The target is a bacterial acylphosphatase.

Target sequence: MKRFRCYFSGRVQGVGFRFYVERAALGFPGLTGFVRNLADGRVEVVAEAEGPVLDAFLEALRGGDLGRNVRRLEVLEEKATGAFADFRITF

Starting binder, a nanobody (both chains are numbered sequentially): QVQLVESGGGLVQPGGSLRLSCAASRSLDNAVYVGWYRQAPGKERESVASHTSRGLELYADSVKGRFTISRDNAKNTVYLQMNSLKPEDTAVYYCTTFDGGYVQVSWGQGTQVTVSS

Computed backbone of the complex, before any changes:
């Protein structure tokens, strides 16, 4: 069980990117966390799952229609805490 | 739009097996994932199994070793083989897909699985 904290830069706000992330997350059993817009124009995704699941989830985000809007993705690995019950859009 | 139709549910005894089918109205070749989720009365939806475009087969811990997802691309069909069924597996089972865009499946009734003595 790991936690990834991800920052997506590019044309990622105002284009439905948060809904895109939430829909992608539904296909990954046991993946929990959140997605939100940041004031600096980035989108933050925090996700907890087993490492291979996190890798597949990020690849799904980058490979879909709105993945081409992403100019930079920064990923920080953190210790998982089990803090989330599901995956949600937050603010 | 993709329409998905689930079938194969029923009443079985504990320890029994069922095979669920999900027929898609068009090709699933470009799907990021195809998968199954379930919902029991009074409970949240639970993602159960998925098959990703990278070929990963993912399972909830509650079903690992008992359930197997598979797909037949020639028939546009996804299967869930459920073995060693337990009363806790009682739920309505739905299939779902994500193609990386806004495509959403038609709303169906799912297929009821009931595991009871």
């Amino acid at each position: 069980m790991k936690r990834f904290r991800c920052y997506f830069s590019g044309r990622v706000q105002g284009v439905g990117f948060r809904f895109y992330v939430e829909r992608a997350a539904l296909g990954f059993p046991g993946l929990t966390g959140f997605v939100r817009n940041l004031a600096d124009g980035r989108v933050e995704v925090v996700a907890e799952a087993e490492g291979p699941v996190l890798d597949a989830f990020l690849e799904a985000l980058r490979g879909g229609d709105l993945g081409r809007n992403v100019r930079r993705l920064e990923v920080l690995e953190e210790k998982a805490t089990g803090a989330f019950a599901d995956f949600r859009i937050t603010f | 739009q993709v329409q998905l139709v689930e079938s194969g549910g029923g009443l079985v005894q504990p320890g029994g097996s069922l095979r669920l089918s999900c027929a898609a109205s068009r090709s699933l070749d470009n799907a990021v994932y195809v998968g199954w989720y379930r919902q029991a009365p009074g409970k949240e939806r639970e993602s159960v199994a998925s098959h990703t475009s990278r070929g990963l087969e993912l399972y909830a811990d509650s079903v690992k070793g008992r359930f197997t997802i598979s797909r037949d691309n020639a028939k546009n069909t996804v299967y869930l083989q459920m073995n060693s069924l337990k009363p806790e597996d009682t739920a309505v089972y739905y299939c779902t897909t994500f193609d990386g865009g806004y495509v959403q499946v038609s709303w169906g009734q799912g297929t009821q699985v009931t595991v009871s003595s």

All structures and outcomes here are computed, not measured, and each mutant is judged at its predicted interface.

## Mutant 1

Binder F98, in CDR3, rests against the target's helical Y20, R23 and A24, while binder Y102 has no steady partner. Compared with the baseline, for now the starting binder, do F98T and Y102L improve predicted binding?

No, it declines sharply, and no reliable complex emerges. Losing the ring at 98 is a plausible cause, though the pair cannot be separated here.

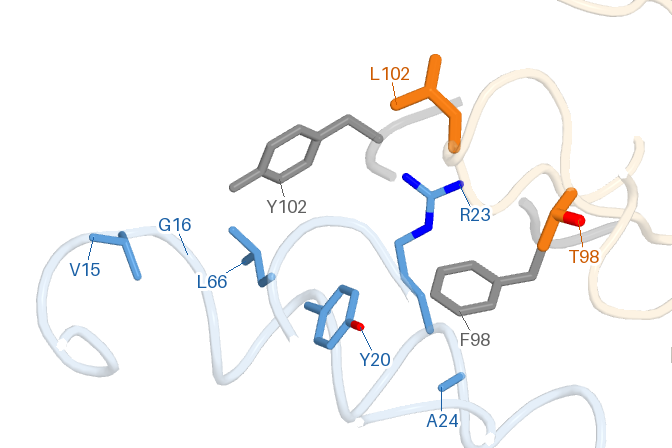
F98T and Y102L on the baseline's pose near target Y20, R23 and A24, with old side chains gray, new ones orange and target residues blue. The close-ups each come from a single predicted structure, whose polar contacts are dashed; the discussion ignores those that don't recur across predictions.

## Mutant 2

S50, in the binder's CDR2, hydrogen-bonds to the backbone of target G27. Where does S50A land relative to the baseline?

About level in the predictions, so it is not kept. Alanine loses the bond and only grazes target A56, while binder R45 gains contact with target P29. The bond seems dispensable, or else is compensated.

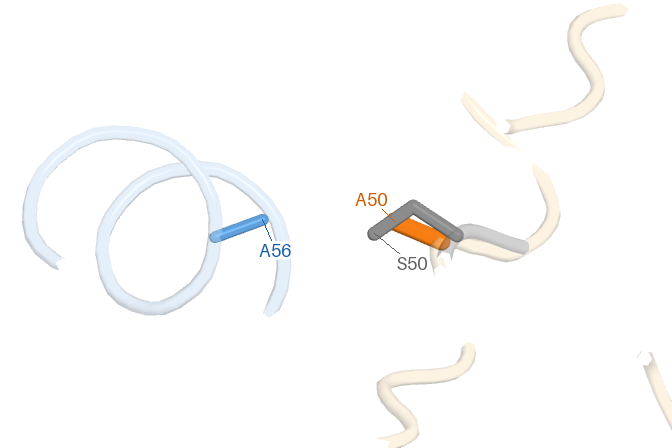
S50A near target A56, with the old binder laid onto the new pose.

## Mutant 3

In CDR1, binder Y33 lies against target A24 and G27 and hydrogen-bonds to the backbone of R23 and G27. Binder Y102 and Q104 make no lasting contact. Is complex formation favoured or disfavoured by Y33K, Y102T and Q104L?

Strongly disfavoured in the model, with no dependable placement. Suspicion falls on Y33K, since only that substitution replaces a residue with steady contacts.

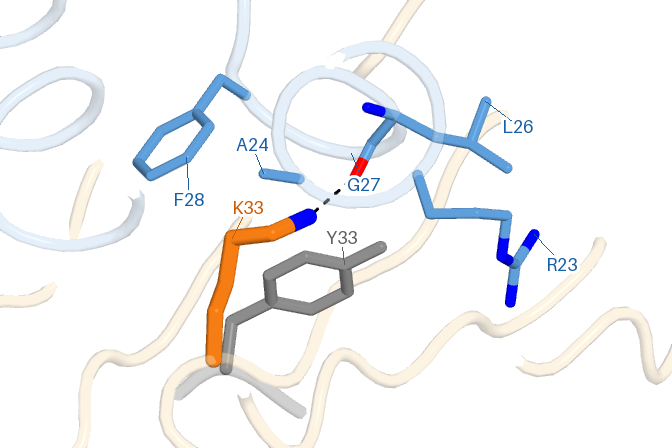
Y33K beside target R23, A24 and G27.

## Mutant 4

Binder L58, in CDR2, sits against the target's loop residues F28 and P29. Binder Y59 brushes target P29, and G101 brushes target D65. Is predicted binding better after L58E, Y59H and G101R, or not?

It is much worse, and the binder's position becomes uncertain. Glutamate may suit that nonpolar loop poorly, but any of the three could contribute.

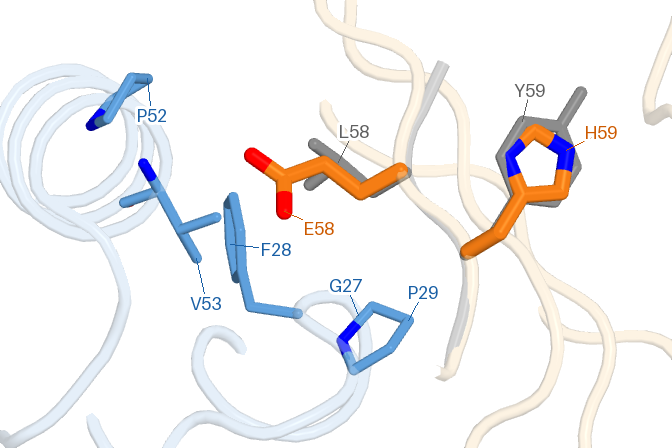
L58E and Y59H on the baseline's pose, near target F28 and P29.

## Mutant 5

Y33F and F98Y alter the two binder rings along target residues Y20 to G27, and G101D replaces the glycine near target D65. Does this mutant improve on the baseline's predicted binding?

No, it falls steeply, leaving no credible arrangement. Position 33 loses a hydrogen-bond donor, 98 gains a hydroxyl, and 101 brings an acid toward another acid. Each is a possible cost.

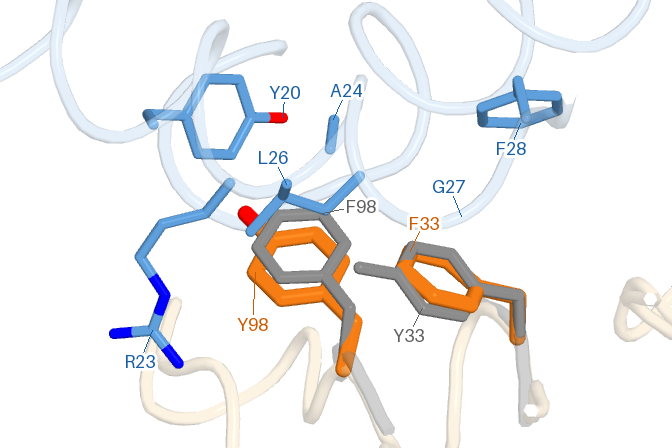
Y33F and F98Y on the baseline's pose, near target Y20, R23, A24 and G27.

## Mutant 6

Binder Y102, in CDR3, has no consistent target contact. Where does Y102P stand against the baseline?

The prediction is about the same, and the baseline stays. Proline skims target V15, binder R45 meets target L26, and binder S50 settles against target G27. Position 102 appears tolerant, even of a residue that constrains the backbone.

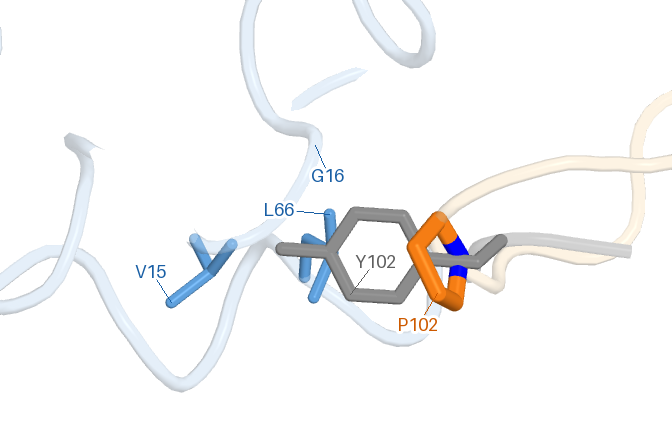
Y102P near target V15, with the old binder laid onto the new pose.

## Mutant 7

Binder Y33 covers target A24 and G27 and bonds to the helix backbone. Does Y33E favour or disfavour the complex?

It is predicted to disfavour it heavily, and no trustworthy pose remains. Glutamate lacks a flat face, and its carboxylate cannot donate hydrogen bonds to backbone carbonyls, which probably makes it a poor replacement.

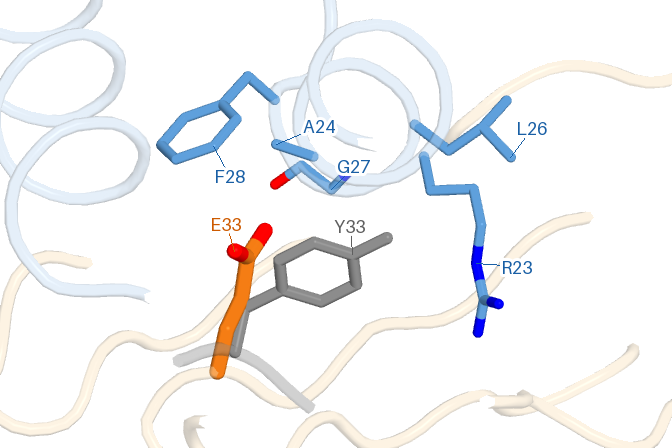
Y33E on the baseline's pose, near target R23, A24 and G27.

## Mutant 8

Y33S replaces the same binder ring, over target A24 and G27, with a short side chain bearing a hydroxyl. Is modelled binding better, or not?

It is far worse, with no convincing docking. A hydroxyl alone evidently does not suffice; serine likely lacks tyrosine's reach and surface.

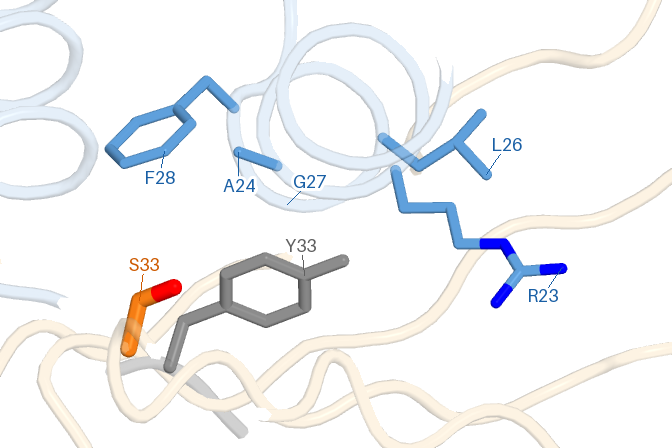
Y33S beside target R23, A24 and G27.

## Mutant 9

F98T, by itself, changes the binder ring that meets target Y20, R23 and A24. Has predicted binding improved over the baseline?

No, it has dropped greatly, and the complex is unresolved. This substitution alone could account for mutant 1. Small, branched threonine probably cannot cover the helix surface as phenylalanine does.

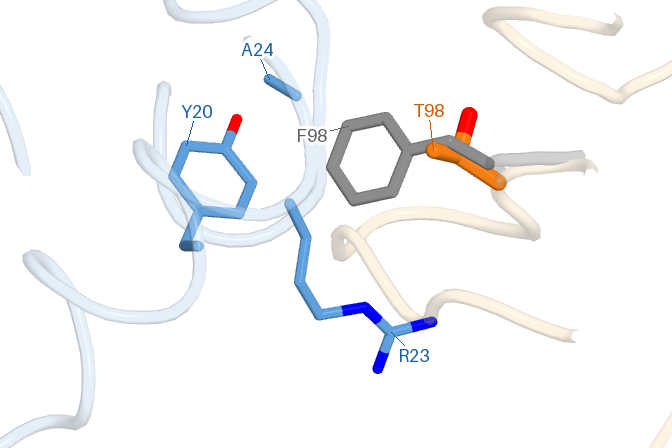
F98T on the baseline's pose, near target Y20, R23 and A24.

## Mutant 10

Y33K replaces the binder tyrosine touching target R23, A24 and G27, and Y102N replaces one without a regular partner. Where does the pair land?

Far below the baseline in the predictions, without a settled binding mode. Lysine is not tested alone, but the result matches mutant 3 and suggests that a flexible, charged chain cannot stand in for the ring.

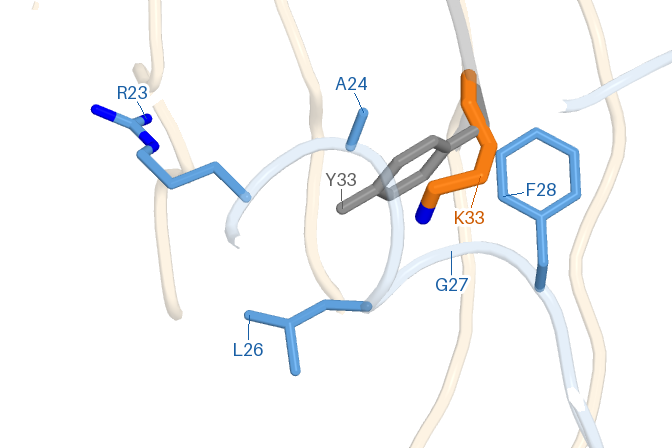
Y33K on the baseline's pose, near target R23, A24 and G27.

## Mutant 11

Binder S50 forms a hydrogen bond with the backbone of target G27. Is complex formation favoured by S50D?

The model disfavours it strongly and finds no reliable placement. Since alanine is tolerated, losing serine's bond is unlikely to be the explanation. Added bulk, or a negative charge near backbone carbonyls, is more plausible.

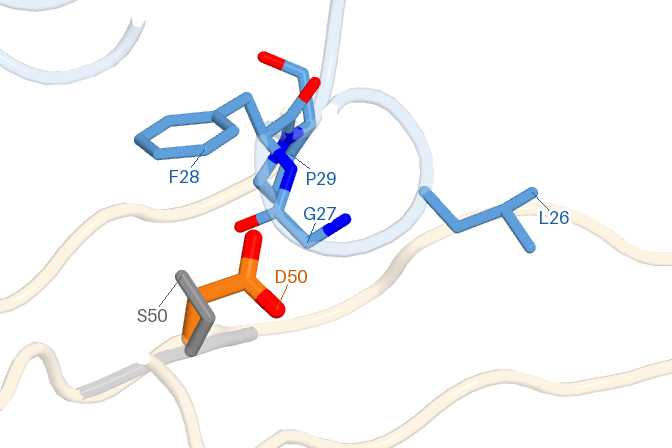
S50D on the baseline's pose, near target G27, F28 and P29.

## Mutant 12

In CDR2, binder R54 lies against target E59 and forms a salt bridge with it, while binder L58 touches target F28 and P29. Is predicted binding better after R54L and L58Y?

No, it is much worse, and the pose is in doubt. Leucine cannot make the salt bridge, and tyrosine may crowd the loop. Their shares are unknown.

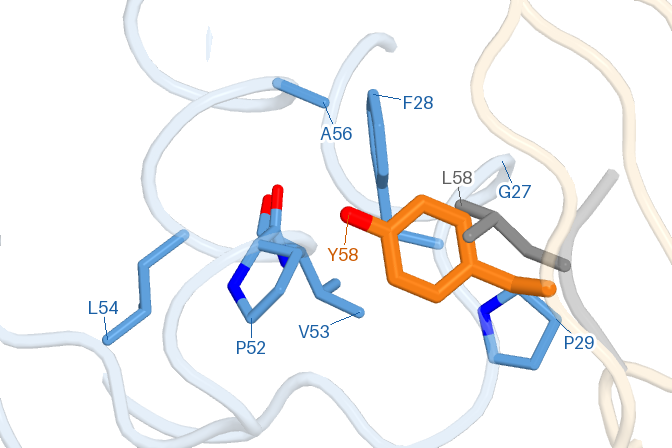
L58Y on the baseline's pose, near target F28 and P29.

## Mutant 13

Binder F98 contacts target Y20, R23 and A24, whereas binder Y59 and G101 just graze target P29 and D65, respectively. Do Y59I, F98Y and G101K improve predicted binding?

No, it declines severely, with no dependable complex. F98Y also appears in mutant 5, hinting that its hydroxyl is unwelcome, but both mutants carry other substitutions.

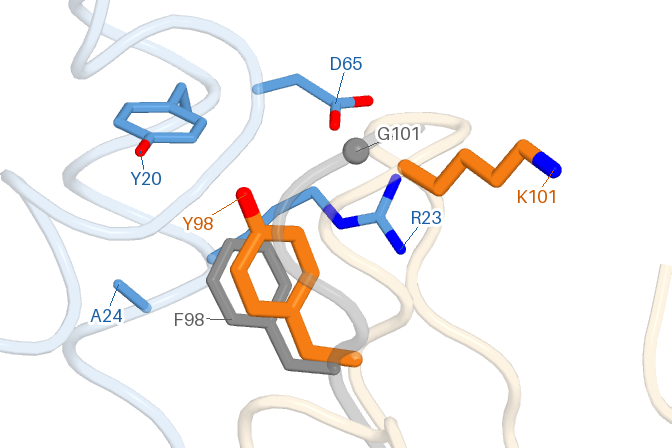
F98Y and G101K on the baseline's pose, near target Y20, R23, A24 and D65.

## Mutant 14

Binder Y33, S50 and F98 together engage target Y20, R23, A24 and G27. Where do Y33L, S50R and F98P place the design?

Far beneath the baseline by computation, with no credible fit. Removing two rings and enlarging a small residue could each disrupt the interface.

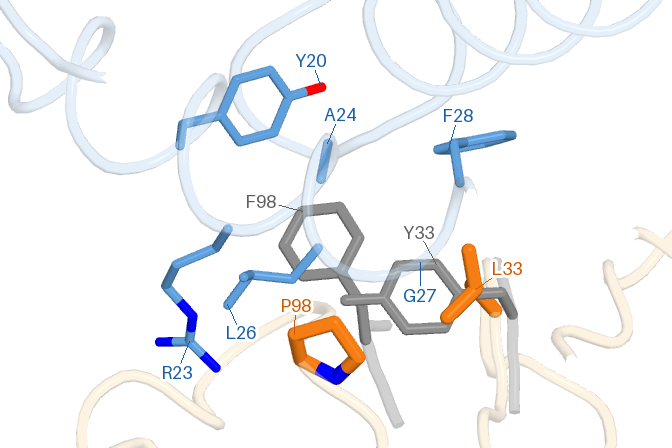
Y33L and F98P on the baseline's pose, near target Y20, R23, A24 and G27.

## Mutant 15

Binder Y33 rests on target A24 and G27, with hydrogen bonds to the R23 and G27 backbone. Is the complex favoured or disfavoured by Y33W?

Strongly favoured in the prediction, and this mutant becomes the baseline. Tryptophan bonds to the backbone of target R23 and A24 and covers L26 as well as A24 and G27. Binder S50 also nestles against target G27. The indole probably succeeds by offering a broader face while retaining a hydrogen-bond donor.

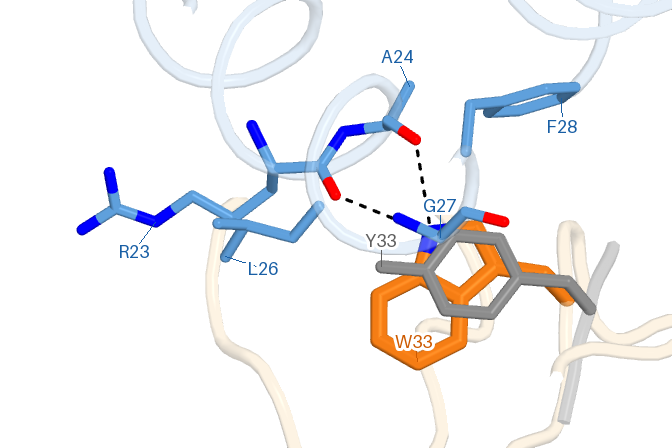
Y33W beside target R23, A24, L26 and G27.

## Mutant 16

Binder L56, in CDR2, lightly touches target P52, V53 and A56, and binder V103, in CDR3, leans on target F19 and Y20. Is predicted binding better after L56V and V103I, or not?

Much better, and both join Y33W in the baseline. V56 grazes only target A56, and I103 keeps the same aromatic partners. Binder L58 gains target A56, while binder V32 loses target A60 and W33 loses its bond to target R23. A snugger nonpolar fit is possible, but the contacts neither explain so large a gain nor divide the credit.

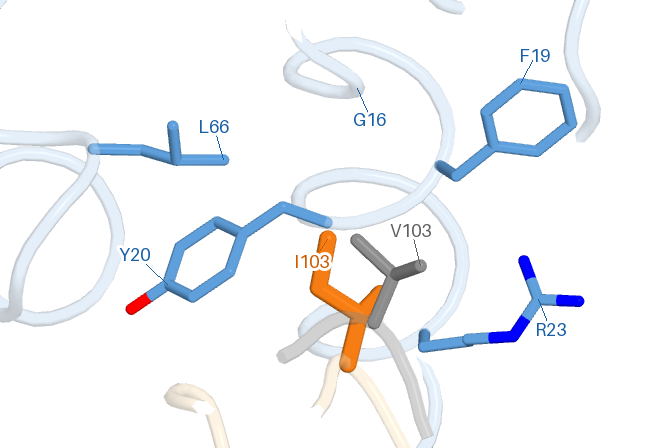
V103I beside target F19 and Y20.

## Mutant 17

In this baseline, binder N30 in CDR1 and G101 and Y102 in CDR3 all lack steady target contacts. Do N30G, G101R and Y102R improve predicted binding?

Yes, it improves, and all three are carried forward. G30 and R102 still have no regular partner, R101 brushes target D65, and binder V105 gains target L26. Attraction to the acidic D65 may help, though no substitution is isolated. G101R also appears in mutant 4, whose decline may therefore stem from its other substitutions.

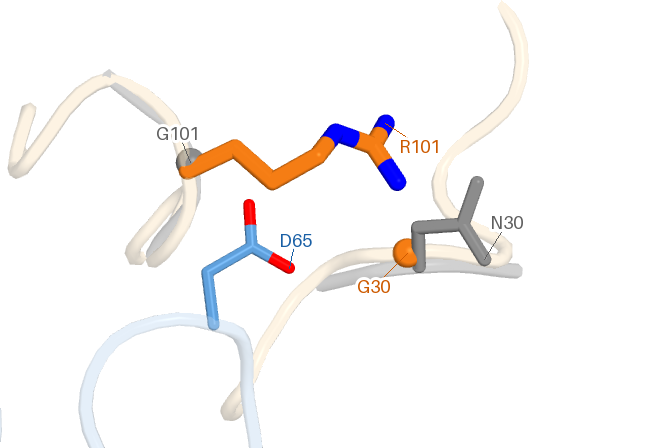
G101R and N30G, with target D65.

## Mutant 18

Binder T52, in CDR2, sits against target F28. Where does T52W land relative to the baseline?

Far below it in the predictions, so threonine stays. Tryptophan meets target A60 instead of F28. Binder L58 loses target V53 and A56, and binder V105 loses target L26. The bulky ring likely shifts the binder away from contacts elsewhere.

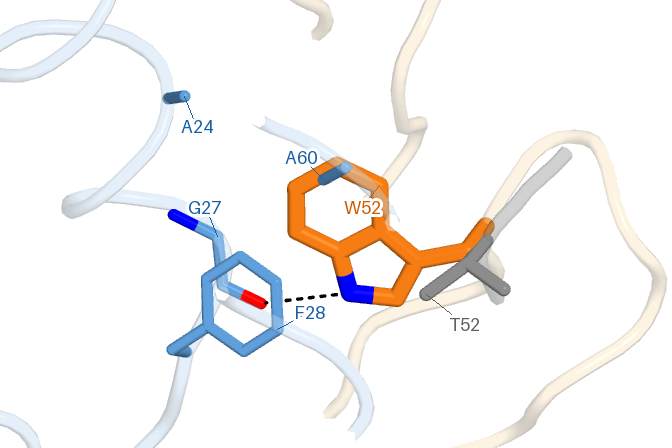
T52W near target F28 and A60.

## What the target wants

The best design is mutant 17, carrying N30G, Y33W, L56V, G101R, Y102R and V103I. Its interface is confidently modelled, and its predicted binding is far better than the starting binder's.

Final sequence: QVQLVESGGGLVQPGGSLRLSCAASRSLDGAVWVGWYRQAPGKERESVASHTSRGVELYADSVKGRFTISRDNAKNTVYLQMNSLKPEDTAVYYCTTFDGRRIQVSWGQGTQVTVSS

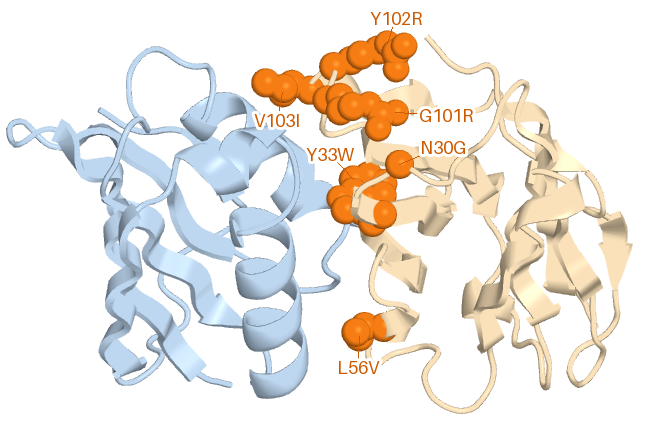
The final complex, with the target pale blue, the binder pale orange and side chains that differ from the start as orange spheres.

The predictions favour covering the target helix from F19 to G27 with aromatic and nonpolar side chains. Binder position 33 does best with tryptophan, a broad ring with a hydrogen-bond donor, and 98 with phenylalanine. Binder I103 covers target G16, F19 and Y20, V105 meets target R23 and L26, and framework Y37 bonds to the backbone of target L26.

In CDR2, the models favour a small, uncharged residue at 50 and threonine over tryptophan at 52. They also retain binder L58 against target F28, P29, V53 and A56, and binder R54 paired with target E59, although neither is tested alone. Binder position 102 appears permissive. Binder D61 remains near the like-charged target E50, at an untested cost.

The predictions argue against small or acidic residues at binder position 33, and probably lysine too, as well as aspartate at 50, great bulk at 52 and threonine at 98.